The target is an L-serine ammonia-lyase from Campylobacterales, or possibly one domain of it. Enzymes of this kind convert serine to pyruvate and ammonia. The site considered here consists of an exposed β-strand, a helix lying beside it and the neighbouring loops.

The target sequence is: MSNLSICKIGIGPSSSHTLGPLIAGNRFCELIAPKLESIAHITITLYGSLSLTGRGHLSDKAILWGLENLHAKTITKDLQAATLARVYDTKQLNLCGTKLIPFDSSSDIIFSDEFLPQHENALRIEAFSAQGAKVTSCTYFSIGGGFVKMSKS

The starting design, an 88-residue minibinder, is: NLEARLEALRARAREIQRQIMEVMRELAEEEAKHGNPLVMGVQEFPGTADVEINVFRNDGGEIVDPRLTELEEQLNAVRRQIQALEAQ

The structures and the effect of each sequence change are inferred by computation rather than measured.

In the starting model, the binder's first strand runs along the target's strand, with binder Leu38, Met40, Val42 and Glu44 forming backbone hydrogen bonds to target Ile143, Phe141, Thr139 and Ser137, respectively. On one side of this pairing, the binder's first helix meets target Gln118, His119 and Ile143. On the other, binder residues including Pro37, Val39 and Phe56 rest against the target's helix.

The first round combines L38W/N58Y. Binder Leu38 pairs through its backbone with target Ile143, and Asn58, in a loop, lies against target Leu19. Assessed against the target, the variant shows a large loss in predicted affinity. No reliable binding arrangement emerges. Both replacements add aromatic bulk and may crowd the interface, but their effects cannot be separated here.

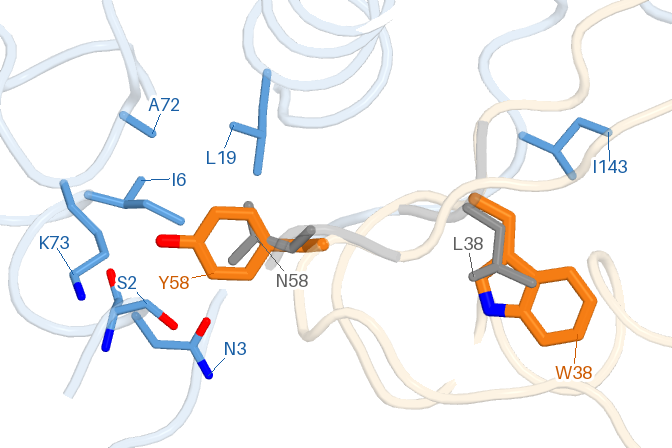
L38W/N58Y is shown with target residues including Leu19 and Ile143, with old side chains in gray, new ones in orange and target residues in blue. Only one of the repeated predictions is pictured each time, with dashes for its possible hydrogen bonds; the description keeps to bonds found in a majority of the models.

The second round tests M40F, where the methionine both pairs with the backbone of target Phe141 and lies against that residue. The replacement is likely a major setback for binding. The phenylalanine keeps these contacts and reaches target Ile143, but the binder shifts. Although contacts appear elsewhere, binder Leu38 loses its hydrogen bond to Ile143 and binder Gln17 leaves target Gln118. A rigid ring probably cannot settle into the space that a flexible methionine occupies.

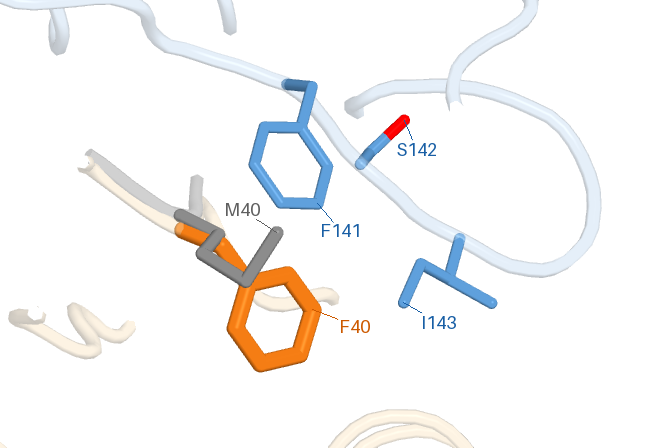
M40F is shown with target Phe141, Ser142 and Ile143.

Consider next M21E/Q43E. Binder Met21, in the first helix, touches target Gln118, His119 and Ile143, while binder Gln43 touches target Leu31. Relative to the best design so far, predicted affinity is sharply lowered. The complex cannot be modelled with confidence. Both replacements put negative charge beside hydrophobic residues, where shedding water is costly, though this round alone cannot show which matters more.

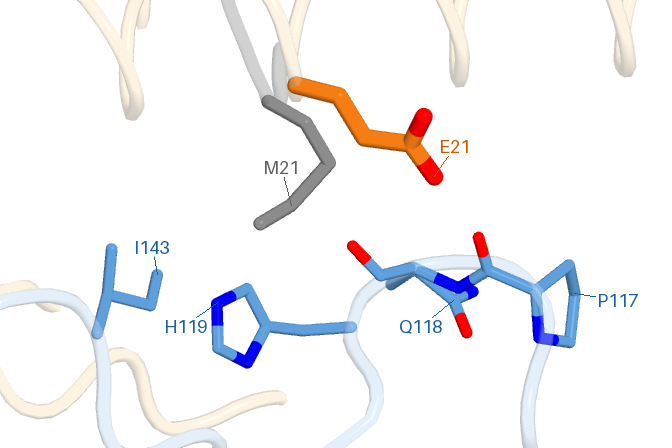
M21E is shown with target Pro117, Gln118, His119 and Ile143.

The fourth round makes the single replacement L38F, at the residue whose backbone pairs with target Ile143. The computed result is a large loss in affinity. The backbone bond survives and binder Gln43 gains a hydrogen bond to target Thr136, but binder Ala28 no longer touches Ile143. The ring may disturb how the binder's helix sits over its own strand. This would also fit the earlier tryptophan variant, suggesting that position 38 has little room for aromatics.

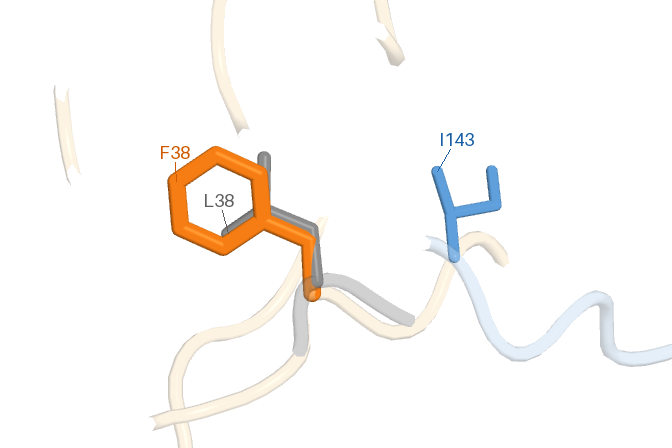
L38F is shown with target Ile143.

In the fifth round, V42F alters a binder residue that pairs with target Thr139 and rests on target Phe141. It is likely a setback for binding. The phenylalanine retains both interactions, and the bond from binder Gln43 to target Thr136 appears again, but binder Met21 loses contact with target Ile143. The larger side chain plausibly nudges the binder's helix away from that hydrophobic patch.

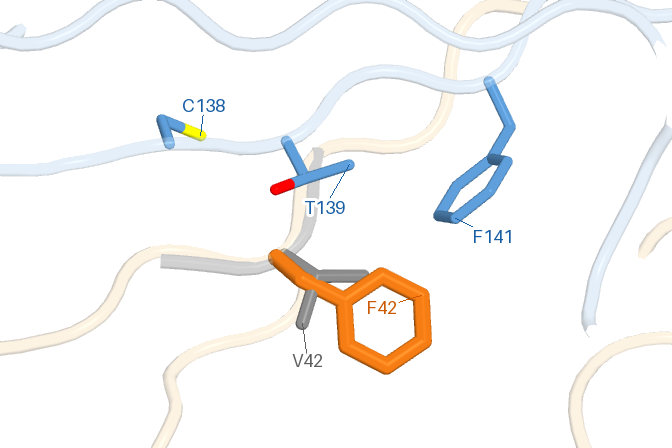
V42F is shown with target Cys138, Thr139 and Phe141.

The sixth round introduces G41P in the middle of the same binder strand, where the glycine only grazes target Cys138, Thr139 and Tyr140. Compared with the best design so far, modelled affinity falls steeply. The variant has no dependable placement on the target. Proline lacks an amide hydrogen and restricts the backbone, so it probably distorts the strand between two residues that pair with the target.

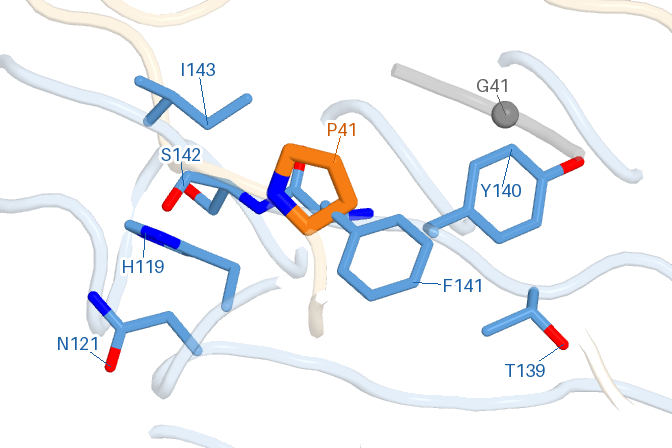
G41P, laid onto the earlier design's pose, is shown with target residues including Thr139, Tyr140 and Phe141.

The seventh round tests N58S, at the binder loop residue that lies against target Leu19. The variant shows a gain in predicted affinity and becomes the best design so far. Serine makes only glancing contact with target Leu19 and Ile23, while the backbone of binder Gly35 gains a hydrogen bond to target Ser15. A smaller residue may let this end of the binder settle more comfortably, a reading consistent with the earlier variant carrying tyrosine here.

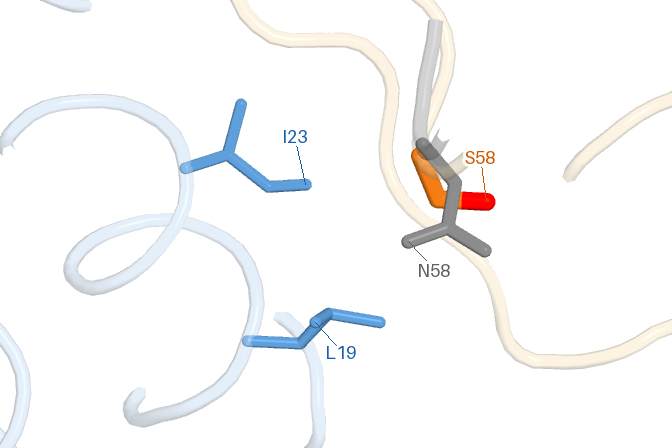
N58S is shown with target Leu19 and Ile23.

In the eighth round, F56Y/R57S changes the binder's second strand, where Phe56 rests on target Arg27 and Arg57 brushes target Ile23. For predicted binding the pair is a wash, and it is not kept. Tyrosine lies against Arg27 as phenylalanine does, and serine remains marginal to Ile23. An aromatic face seems to serve with or without a hydroxyl, and the long side chain at 57 appears dispensable.

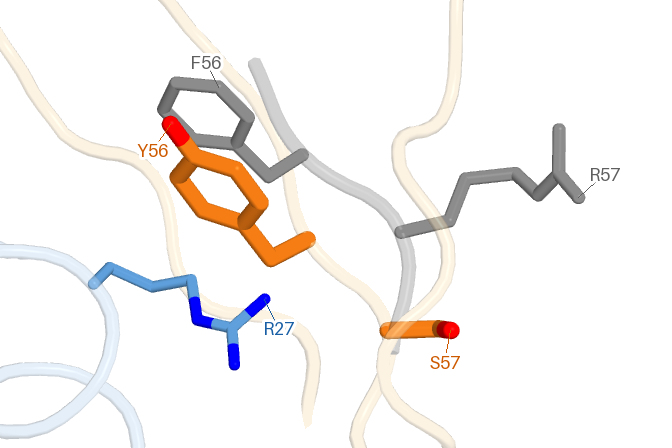
F56Y/R57S is shown with target Arg27.

Consider Q17D/A32G, both in the binder's first helix. Gln17 touches and hydrogen-bonds to target Gln118 in the current model, and Ala32 lightly touches target Gly145. Relative to the best design so far, predicted affinity is raised, and both replacements are carried forward. Aspartate stays against Gln118 without the hydrogen bond, and glycine has no consistent target contact. These contacts do not explain the gain, and neither replacement can be credited alone.

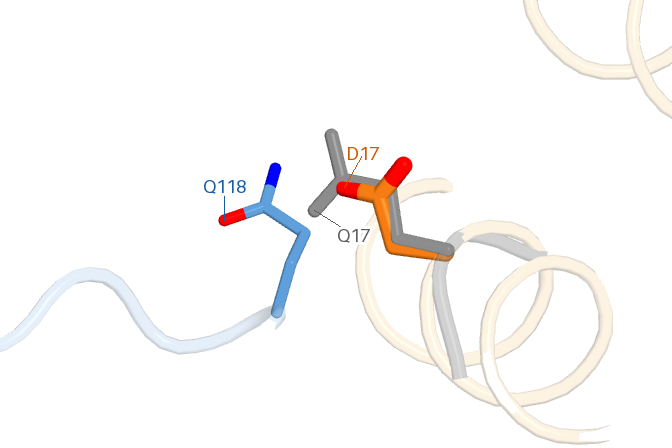
Q17D is shown with target Gln118.

The tenth round applies G41Q to the binder glycine that skims target Cys138, Thr139 and Tyr140. The variant shows essentially no change in computed affinity and is set aside. Glutamine nevertheless lies against Cys138 and Tyr140 and hydrogen-bonds to the latter, while binder Gln43 also reaches Cys138. The cost of immobilizing and desolvating a polar side chain may offset these contacts. Since a larger residue fits here, the effect of proline more likely arises from the backbone than from size.

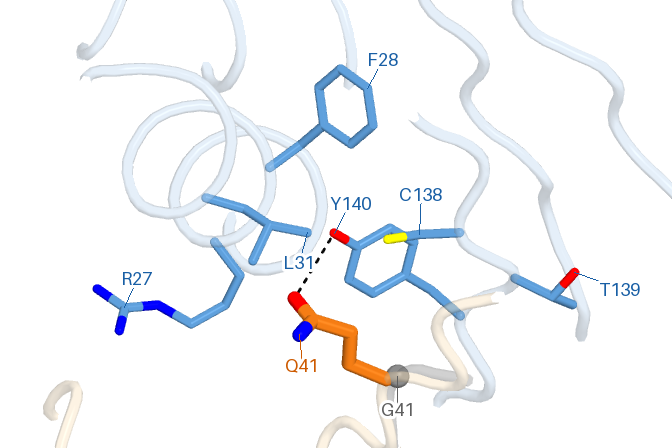
G41Q is shown with target residues including Cys138 and Tyr140.

The eleventh round joins A28V/V42P. Binder Ala28 touches target Ile143, and binder Val42 pairs with target Thr139 while contacting Phe141. The combination is likely a severe setback for binding. No trustworthy model of the complex results. Proline cannot donate a backbone hydrogen bond and would be expected to interrupt the strand pairing, although the branched valine at 28 could also crowd Ile143.

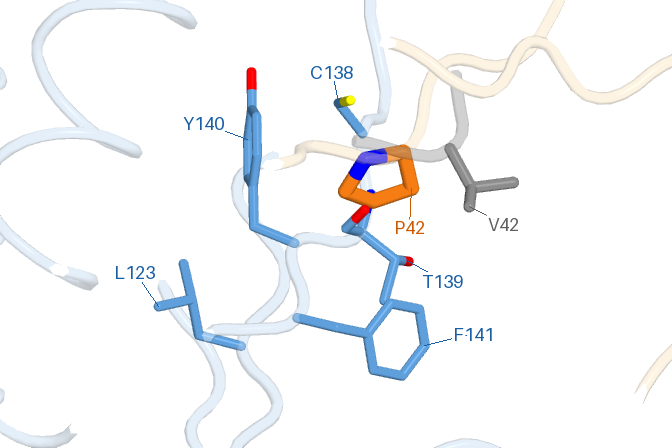
V42P, laid onto the earlier design's pose, is shown with target residues including Thr139 and Phe141.

The twelfth round examines Q43F/F56D, at binder residues that touch target Leu31 and Arg27, respectively. Against the best design so far, predicted affinity is greatly lowered. Yet the phenylalanine contacts target Leu31, Thr136 and Cys138, and the aspartate stays against Arg27 and forms a salt bridge with it. The contacts give no evident cause for the loss. An exposed ion pair may be a poor substitute for a ring lying along the arginine, or the new ring at 43 may strain the fit.

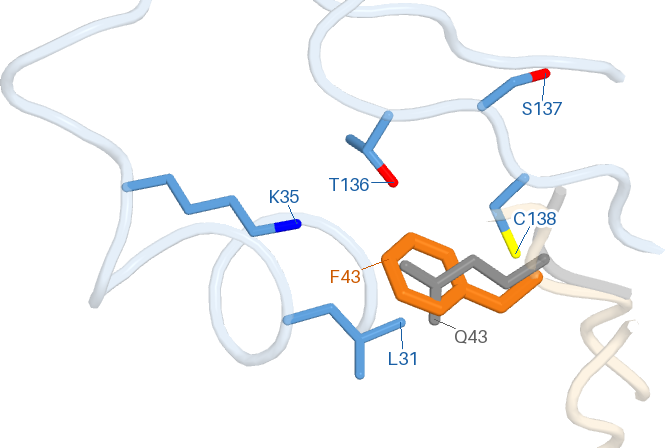
Q43F is shown with target residues including Leu31, Thr136 and Cys138.

The thirteenth round tests P37M/E52K. Binder Pro37, just before the first strand, touches target Ser15 and Leu19, whereas binder Glu52 has no regular contact with the target. The variant gains in predicted affinity and becomes the best design so far. Methionine keeps the proline's contacts and extends to target Ser16, Gly20 and Ser142, although binder Ala28 and Val39 lose touch with target Ile143 and Ala24, respectively. Filling the space between the target's helix and strand is a plausible cause. Lys52 remains off the interface, but an indirect contribution cannot be excluded.

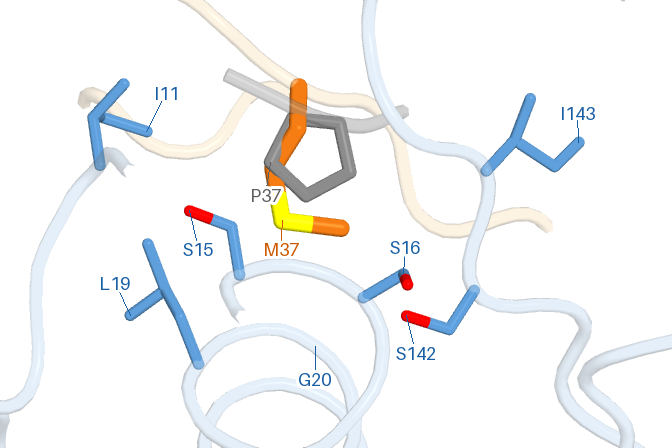
P37M is shown with target residues including Ser15, Ser16, Leu19, Gly20 and Ser142.

In the fourteenth round, N36R/Q43E replaces a binder asparagine that grazes target Gly145 and the glutamine beside target Leu31. The pair is likely a wash for binding and is not retained. Arginine finds no steady partner, and glutamate maintains the Leu31 contact. This tolerance of glutamate suggests that M21E is the more damaging replacement in the third round, although the surrounding sequence now differs.

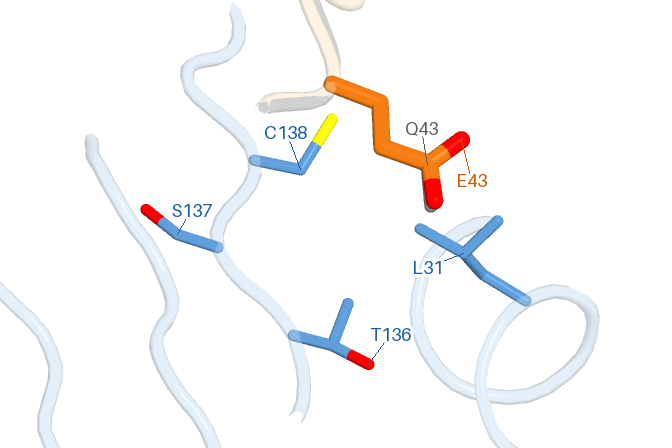
Q43E is shown with target Leu31, Thr136, Ser137 and Cys138.

Consider N36L, again at the binder loop residue that skirts target Gly145. Relative to the best design so far, predicted affinity is neither raised nor lowered, and the replacement is not adopted. Leucine touches Gly145 just as lightly. With polar, charged and hydrophobic residues faring alike, this position seems to contribute little.

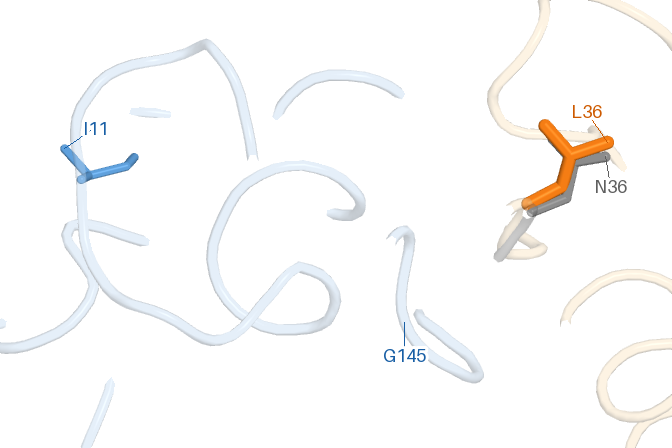
N36L is shown with target Ile11 and Gly145.

The best design overall is that of the thirteenth round, which carries Q17D/A32G/P37M/E52K/N58S. Its interface is modelled with confidence, and it is predicted to bind far better than the starting design.

Its sequence is: NLEARLEALRARAREIDRQIMEVMRELAEEEGKHGNMLVMGVQEFPGTADVKINVFRSDGGEIVDPRLTELEEQLNAVRRQIQALEAQ

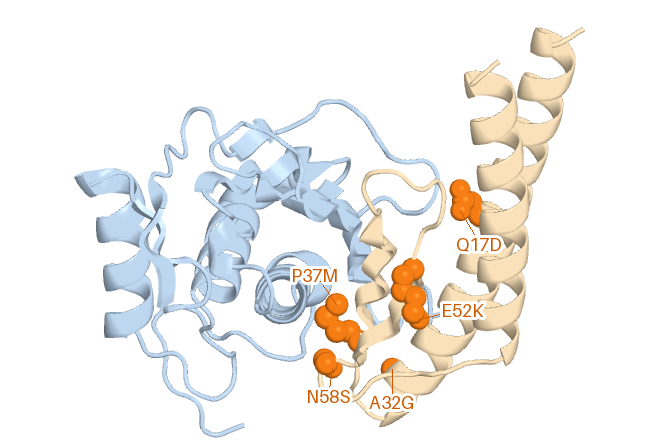
The final complex is shown with the target in pale blue, the binder in pale orange and the side chains that differ from the start as orange spheres.

Taken together, the predictions favor a binder that pairs an unbroken strand with target Ser137 to Ile143 through positions 38, 40, 42 and 44. Leucine, methionine and valine suit 38, 40 and 42, where phenylalanine is consistently disfavored, and proline is best kept out of this strand. Binder Met21 and Met24 supply hydrophobic cover for target Ile143, and a negative charge at 21 is probably harmful. Along the target's helix, the models retain Val39 and favor a small residue at 58 and, on the evidence of paired replacements, a flexible hydrophobic side chain at 37 and an aromatic ring at 56 against target Arg27. Positions 36 and 57 appear permissive, and 43 accepts glutamine or glutamate. Added bulk, hydrogen bonds or salt bridges do not by themselves raise predicted affinity, and the favored designs leave the strand pairing and its hydrophobic cover largely undisturbed.